The binder in this post covers a patch of strands, loops and helices where charged side chains lie alongside aromatic rings and prolines. That surface belongs to a TIGR03618 family F420-dependent PPOX class oxidoreductase from Halobacteria, and the binder is a nanobody of 122 residues.

Target sequence: MASIPAEFQDLFEKQTFAHIATLLPNGAPHVTPVWIDYDADADRLLVNTERDRRKEKNVRNDPRVAVSMTDPDNPYRMLSVTGEVDELTTDGAREHIDELAQRYVGEDEYPNPIQTERVLVSIRPDHVSHFEG

Starting nanobody: QWQLVESGGGLVQAGGSLRLSCTASGFSVELYAIGWYRQTAGNEREWVAFIYDNGHTNYADSVKGRFTISRDNAKNTVYLQMNSLKPEDTAVYYCATGNDDFLPNEKYVAYWGQGTPVTVSS

Structure prediction before any mutation:
């Protein structure tokens, strides 16, 4: 298994946008931008979404994902991860999206309505690629 | 490429109704969040309503109960039904799409339509 290199963990402390690729039921790729987080103690990438969104349904059907991100301060510094979702939980998910809102948009709480439940998606890194130009 | 084309704008009396359409090309409307902003002269755009890929909807407080957003996947089109229109609804209405986790925040709109003007007379 692979770990996120310590020298790239600063990407999870700033406004880094990631793109997550998931698989549609027919096997085609679906890619959307996401706010990204990293649990260093568990060595898991974290994505926060809502129940029944396309990416959430996709990973329930097929847990294989890829995540790519570029340093917002250096477009030639990047991190890519291939892995699998190994946990989907609502526990702590509302608190987590509020924490992301503080980091990304400076709000104490996530500013959009939540019509079902927030879902915290944990991704095990299987392969890590990085580059700094 | 990805395009959004609005239609259905026009002149209507206060209390009346109007339905706007936004037809997408280059992508399927059911896979992304799509919705509407509006802009009055000299002001910033404000969000109006969005429908997300899972069918959930989100409305600005100023339009709740009067406007309804809906989606026709077969026509690749999103509609905004505007009822009980008021003069303050006068604006250019823009269809928009982007990341469904971050909309309606305008910073995260990826694609805009050209806009369709709506005028509500008193």
């Amino acid at each position: 298994m692979a770990s996120i290199p310590a020298e790239f963990q600063d990407l999870f402390e700033k406004q880094t946008f990631a793109h997550i690729a998931t698989l549609l039921p027919n096997g085609a790729p679906h890619v959307t931008p996401v706010w990204i987080d990293y649990d260093a103690d568990a060595d898991r990438l974290l994505v926060n979404t809502e129940r029944d969104r396309r990416k959430e349904k996709n990973v329930r059907n097929d847990p294989r994902v890829a995540v790519s991100m570029t340093d917002p301060d250096n477009p030639y510094r990047m991190l890519s991860v291939t892995g699998e979702v190994d946990e989907l939980t609502t526990d702590g998910a509302r608190e987590h999206i509020d924490e992301l809102a503080q980091r990304y948009v400076g709000e104490d709480e996530y500013p959009n309505p939540i019509q079902t439940e927030r879902v915290l998606v944990s991704i095990r890194p299987d392969h890590v690629s990085h580059f700094e130009g | 490429q990805w395009q959004l084309v609005e239609s259905g704008g026009g002149l209507v009396q206060a209390g009346g109704s109007l339905r706007l359409s936004c037809t997408a090309s280059g992508f399927s409307v059911e896979l992304y969040a799509i919705g509407w902003y509006r802009q009055t002269a000299g002001n910033e755009r404000e969000w109006v309503a969005f429908i997300y890929d899972n069918g959930h909807t989100n409305y600005a407080d100023s339009v709740k109960g009067r406007f309804t957003i809906s989606r026709d996947n077969a026509k690749n089109t999103v509609y905004l039904q505007m009822n009980s229109l008021k003069p303050e609804d006068t604006a250019v209405y823009y269809c928009a799409t982007g990341n469904d986790d971050f909309l309606p925040n305008e910073k995260y709109v990826a694609y805009w339509g050209q806009g369709t003007p709506v005028t509500v007379s008193s």

Nothing here is measured in a lab: every structure and every outcome is a computer prediction. Residues are numbered sequentially along each chain, not by an antibody scheme. Each round makes substitutions in the nanobody's binding loops (CDR1, CDR2 and CDR3) and compares the variant with the incumbent, the best design so far.

Round 1. What does D53W do? In CDR2, the binder's Asp53 rests against the target's Arg53 and Arg54 and hydrogen bonds to the Arg54 backbone.

Result: Predicted affinity falls, and the starting design remains the incumbent. The variant cannot be placed reliably, so its contacts are unknown. A small acid plausibly suits these arginines better than a bulky, neutral ring.

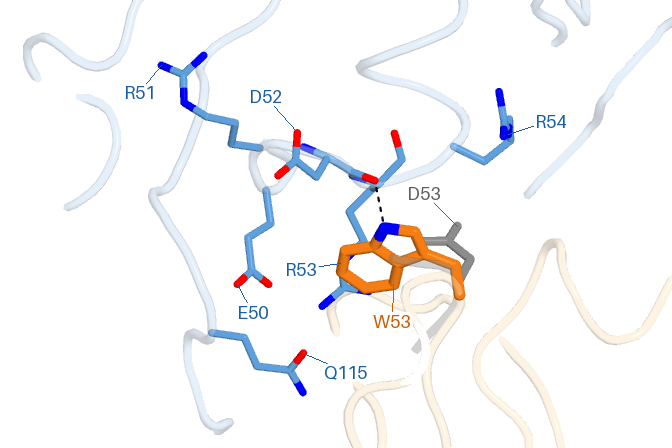
D53W near target Arg53 and Arg54, with the old side chain in gray, the new one in orange and target residues in blue. Each close-up shows one of several predicted models, with close polar atoms joined by dashes; the description keeps to bonds found in a majority of the models.

Round 2. How does L31V+Y32R fare in CDR1? The binder's Leu31 touches target His30 and Arg54, and its backbone hydrogen bonds to His30. Its neighbor Tyr32 only grazes target His30, Val31 and Thr32.

Result: The pair is predicted to destabilize the complex and is dropped. There is no dependable structure to inspect. The shorter valine or the added positive charge could be responsible, and this round cannot separate them.

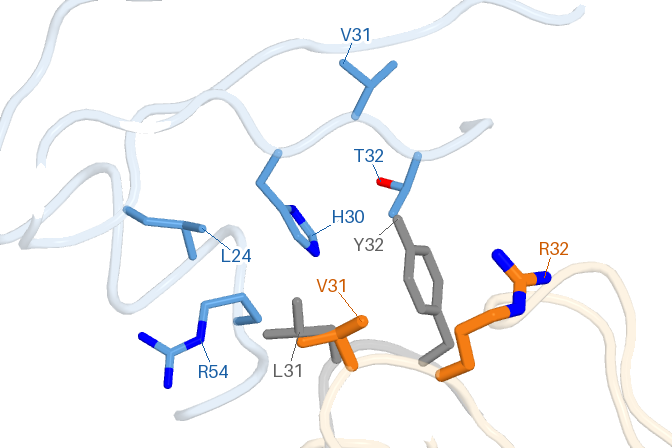
L31V+Y32R with target Leu24, His30, Val31, Thr32 and Arg54.

Round 3. What happens with Y52D, which replaces a CDR2 tyrosine lying against target Arg53?

Result: Predicted affinity is about the same, so the incumbent stays. Asp52 still touches that arginine. Salt bridges appear from binder Asp53 to target Arg53 and from binder Asp101 to target Arg118, while Asp101 loses its bridge to target Lys55 and binder Asn54 loses contacts too. The gains and losses may cancel.

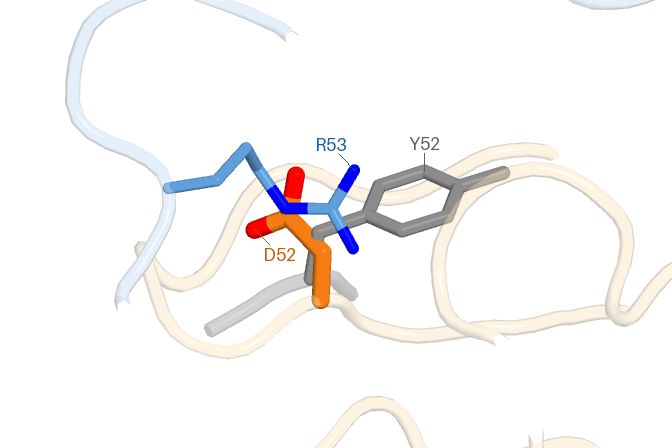
Y52D beside target Arg53.

Round 4. What about L31D+Y108I? The binder's Leu31 sits against target His30 and Arg54, while Tyr108, in CDR3, leans on target Phe17.

Result: Predicted affinity rises sharply, and this variant becomes the incumbent. Asp31 keeps the backbone hydrogen bond to His30 and forms a salt bridge with Arg54, while Ile108 still meets Phe17. Among other shifts, binder Tyr32 settles against target His30 and binder Asn54 hydrogen bonds to target Glu50. The new charge pair is an appealing explanation, but either substitution could contribute.

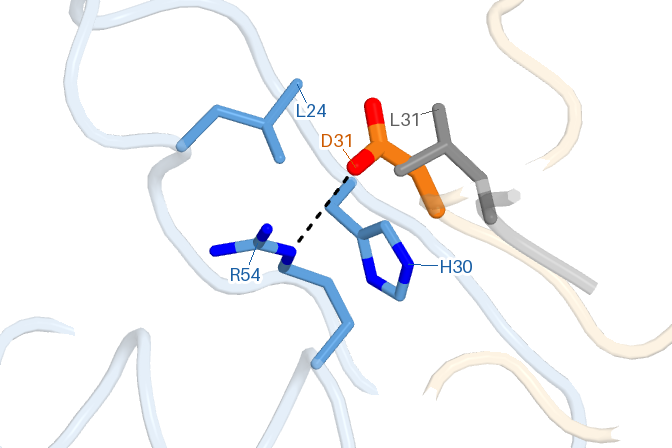
L31D with target Leu24, His30 and Arg54.

Round 5. What follows from D31N+N54D? The binder's Asp31 pairs with target Arg54. In CDR2, Asn54 hydrogen bonds to target Glu50 and the Arg51 backbone, and touches target Asp52 and Arg53.

Result: Predicted affinity is far lower, and the incumbent holds. With no trustworthy placement for the variant, only chemistry can suggest why. Asn31 gives up the charge that complements Arg54, and Asp54 would put an acid near the target's Glu50 and Asp52. Either could be costly.

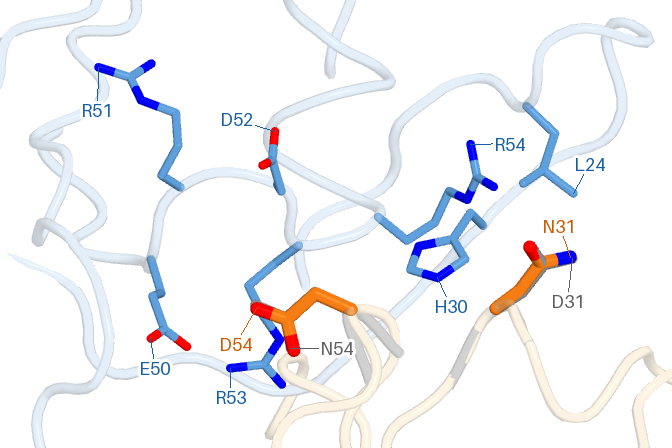
D31N+N54D laid onto the earlier design's pose, with target His30, Glu50, Arg51, Asp52 and Arg54.

Round 6. How does the complex respond to F102I? In CDR3, Phe102 contacts target Val34 and Trp35, and its backbone hydrogen bonds to target Asn112.

Result: The substitution is predicted to stabilize the complex and is carried forward. Ile102 reaches target Phe17 and Pro33 as well as Val34 and Trp35. Nearby, binder Asp101, Leu103 and Glu106 gain contact with target Thr49, Asn112 and Phe17, respectively. A compact, branched side chain seems to fit this hydrophobic patch better than a flat ring.

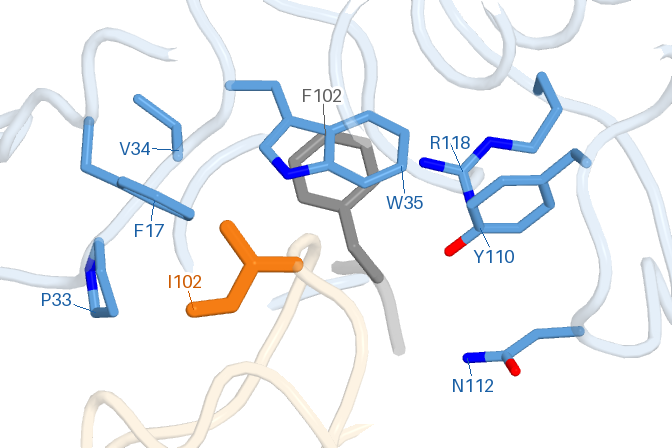
F102I with target Phe17, Pro33, Val34, Trp35 and Asn112.

Round 7. What is the effect of L103N? The binder's Leu103 lies against target Trp35, Val105, Tyr110, Pro111 and Asn112.

Result: Predicted affinity holds roughly steady, and Leu103 stays. Asn103 keeps only the Val105 contact, while the backbone of binder Ile102 gains a hydrogen bond to Asn112. That bond may compensate, or the leucine's broad contact may be worth less than it looks.

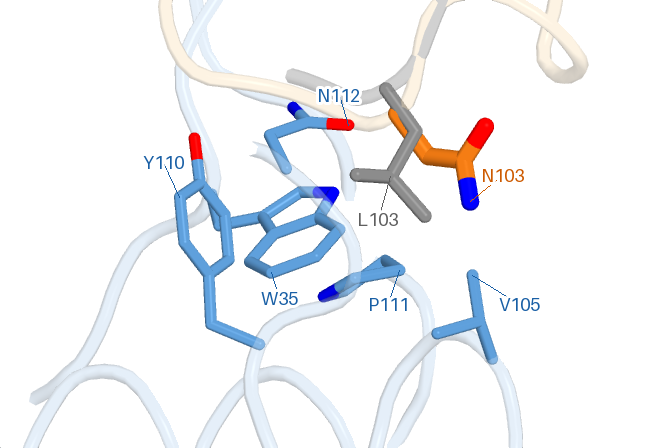
L103N among target Trp35, Val105, Tyr110, Pro111 and Asn112.

Round 8. What does N54Q change? It lengthens the binder amide that hydrogen bonds to target Glu50 and the Arg51 backbone and touches target Asp52 and Arg53.

Result: Predicted affinity is essentially unchanged, and the incumbent remains. Gln54 retains only the Asp52 contact, while binder Asp100 gains packing against target Arg53. The asparagine's hydrogen bonds appear dispensable here.

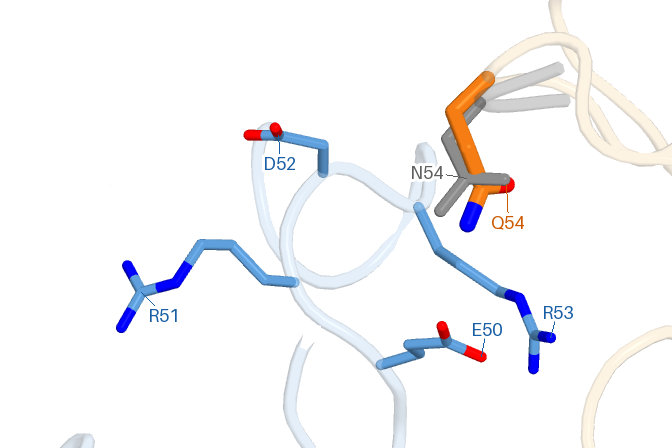
N54Q beside target Glu50, Arg51, Asp52 and Arg53.

Round 9. How does H56Y compare? In CDR2, His56 hydrogen bonds to target Glu50 and Gln115 and rests on target Gln115 and Thr116.

Result: There is no clear change in predicted affinity, so His56 is retained. Tyr56 covers Gln115 and Thr116 without the histidine's hydrogen bonds, and binder Asn54 loses its bond to Glu50. Either ring may supply enough contact with this target loop.

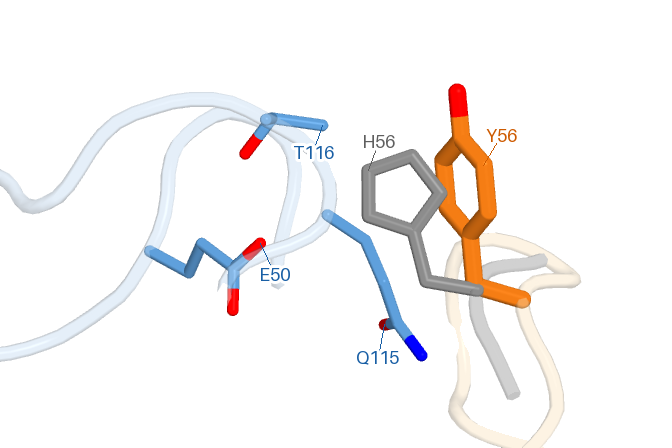
H56Y with target Glu50, Gln115 and Thr116.

Round 10. What comes of D53F+D100G? The binder's Asp53 lies against target Arg53 and Arg54. In CDR3, Asp100 touches target Thr32 and forms salt bridges with target Arg53 and Lys55.

Result: Predicted affinity falls steeply, and the pair is discarded. The modelled arrangement is too uncertain to read. Removing acids beside a basic cluster is a likely cause, though the bulk of phenylalanine or the flexibility of glycine could also matter. Neither substitution can be singled out.

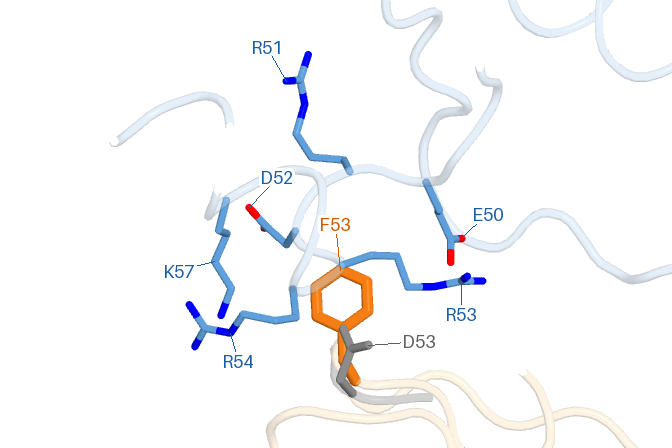
D53F laid onto the earlier design's pose, near target Arg51, Arg53, Arg54 and Lys57.

Round 11. What does D101Y do to CDR3? The binder's Asp101 touches and hydrogen bonds to target Thr49, and forms salt bridges with target Arg53, Lys55 and Arg118.

Result: Predicted affinity is lower, so Asp101 stays. Tyr101 lies against target Trp35 and Tyr110 instead, and binder Ile102 and Leu103 shed some packing. The aromatic contacts apparently do not repay the lost charge pairing.

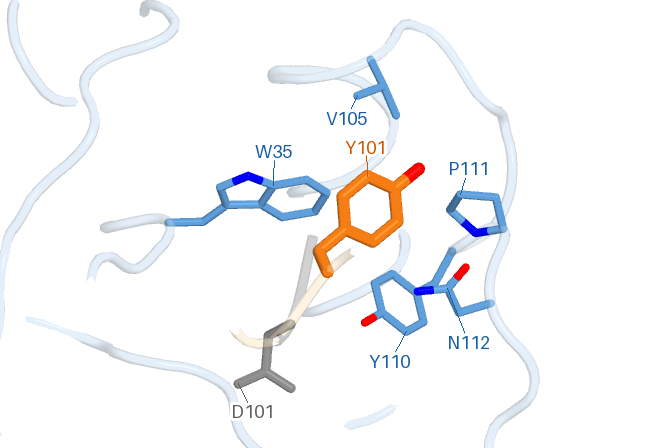
D101Y with the old binder laid onto the new pose, near target Trp35, Val105 and Tyr110.

Round 12. Where does D31L+Y52D lead? The binder's Asp31 has a salt bridge to target Arg54 and a backbone hydrogen bond to target His30, while its Tyr52 rests on target Arg53.

Result: This combination is predicted to destabilize the complex greatly and is not kept. Leu31 preserves the backbone bond and touches target Leu24, but the salt bridge is gone. Asp52 still meets Arg53, and binder Asn54 changes hydrogen bond partners. Since Y52D alone makes little difference in round 3, losing Asp31 is the likelier cause, although that comparison uses a different background.

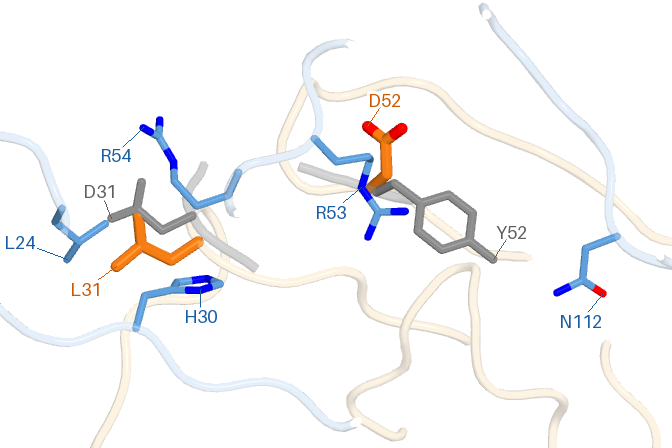
D31L+Y52D with target Leu24, His30, Arg53 and Arg54.

Round 13. And H56Y+D101I? The binder's His56 contacts target Glu50, Gln115 and Thr116, while its Asp101 engages target Thr49, Arg53, Lys55 and Arg118.

Result: Predicted affinity falls, leaving the incumbent in place. Tyr56 again rests on Gln115 and Thr116, and Ile101 meets target Phe17 and Trp35 in place of the aspartate's partners. H56Y alone is about neutral on this same incumbent, which points to D101I and probably to its missing charge.

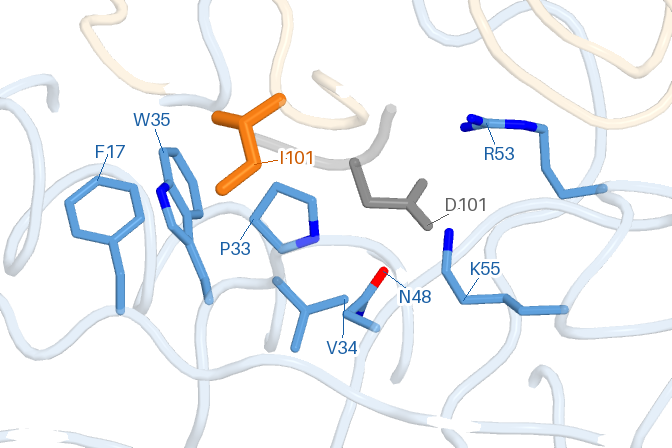
D101I with target Phe17, Trp35, Arg53 and Lys55.

Round 14. What happens with I108F, at a binder position where isoleucine touches target Phe17 and Pro33?

Result: Predicted affinity is higher, and the variant takes over as incumbent. Phe108 has the same partners, and binder Tyr32 and Leu103 actually lose some packing, so the contacts alone do not explain the gain. A phenyl ring may simply lie more snugly against an aromatic ring and a proline.

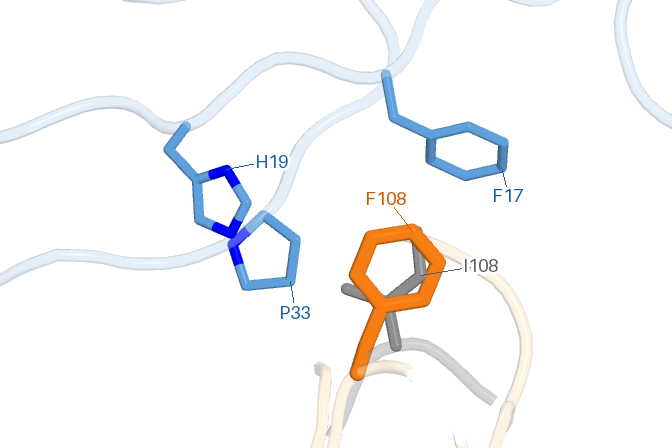
I108F beside target Phe17, His19 and Pro33.

Round 15. How does P104S play out? In CDR3, Pro104 makes only glancing contact with target Asn112.

Result: The substitution is predicted to destabilize the complex, so proline stays. Ser104 and the backbone of binder Asp101 gain hydrogen bonds to Asn112, while binder Asn54 loses its bonds to target Glu50 and Arg51. Proline restricts backbone motion, so its value may lie in holding the loop's shape.

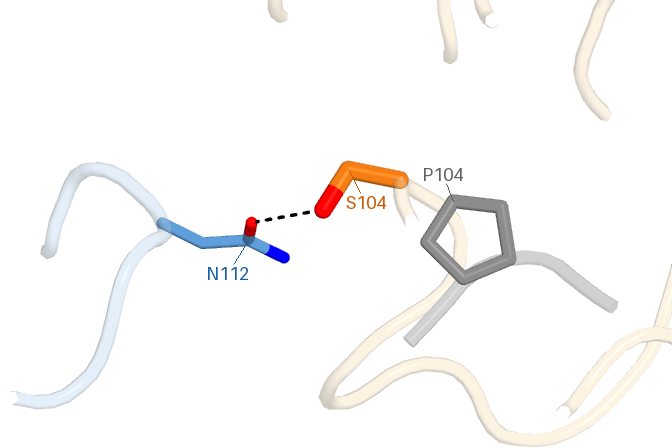
P104S next to target Asn112.

Round 16. What does I102F do now that the binder carries Phe108? Its Ile102 sits among target Phe17, Pro33, Val34 and Trp35.

Result: Predicted affinity is much lower, and Ile102 is retained. No reliable structure emerges, but the direction agrees with round 6. The wider gap might reflect crowding between the binder's Phe102 and Phe108 over the same patch.

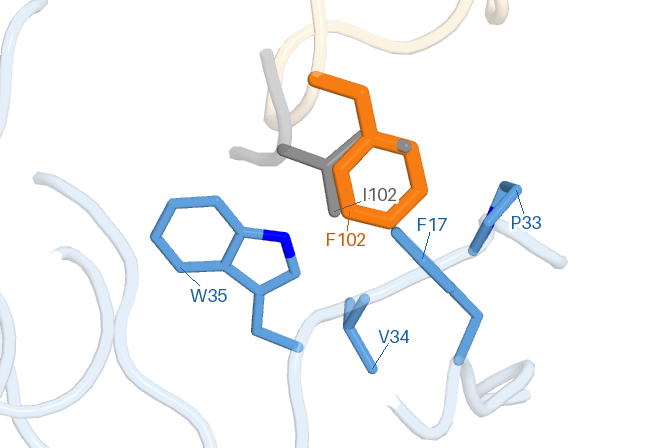
I102F with target Phe17, Pro33, Val34 and Trp35.

Round 17. What is the effect of D101Q? The binder's Asp101 pairs with target Arg53, Lys55 and Arg118 and hydrogen bonds to target Thr49, while its backbone bonds to target Tyr110.

Result: Predicted affinity falls a long way, and the incumbent stands. Gln101 keeps the Tyr110 bond, touches target Val34 and Trp35, and hydrogen bonds to the backbones of target Trp35 and Asn48. The salt bridges vanish, and binder Ile102 loses target Phe17 and Pro33. As with tyrosine and isoleucine here, new contacts seem unable to replace the charge.

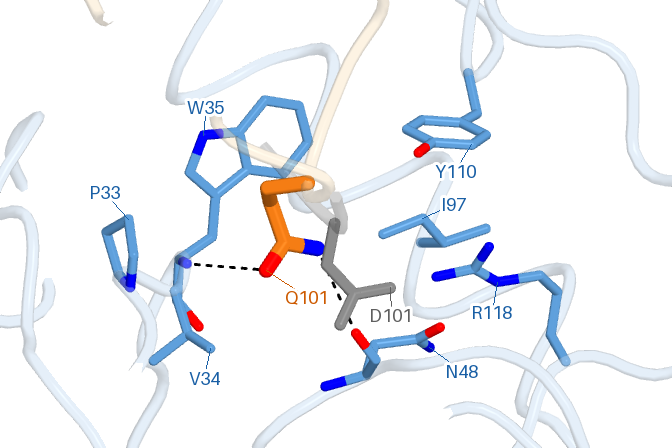
D101Q with target Val34, Trp35, Asn48, Tyr110 and Arg118.

The best design overall is the incumbent from round 14. It differs from the start by L31D+F102I+Y108F, its predicted affinity is far higher, and its interface is modelled with confidence.

Final nanobody: QWQLVESGGGLVQAGGSLRLSCTASGFSVEDYAIGWYRQTAGNEREWVAFIYDNGHTNYADSVKGRFTISRDNAKNTVYLQMNSLKPEDTAVYYCATGNDDILPNEKFVAYWGQGTPVTVSS

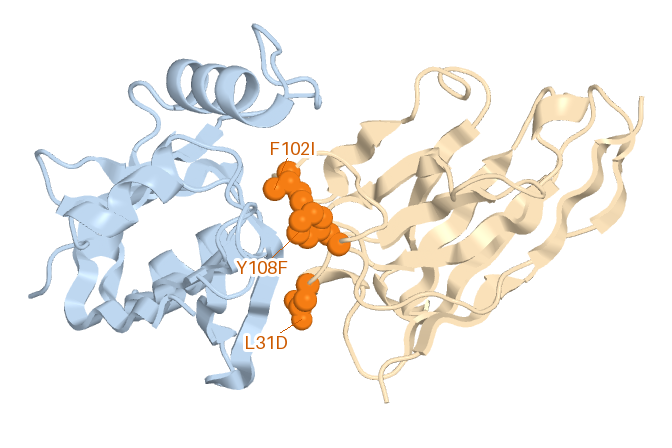
The final complex, with the target in pale blue, the binder in pale orange and the side chains of L31D+F102I+Y108F as orange spheres.

So what does this target want from a binder? The predictions favor acids facing its basic residues. The clearest case is binder Asp101, which pairs with target Arg53, Lys55 and Arg118. Binder Asp53 is preferred over tryptophan beside target Arg53 and Arg54. Binder Asp31, facing Arg54, and Asp100, facing Arg53 and Lys55, fit the pattern too, though their evidence comes from paired substitutions.

On the target's hydrophobic patch of Phe17, Pro33, Val34 and Trp35, the predictions favor particular shapes: isoleucine over phenylalanine at binder position 102, and the reverse at 108. They also prefer proline to serine at 104. Binder positions 52, 54, 56 and 103 look more forgiving, since each tolerates the single substitution tried there. The changes to avoid, by these predictions, are trading the interface aspartates for neutral side chains, putting a bulky ring at 102, and giving up the CDR3 proline for an extra hydrogen bond.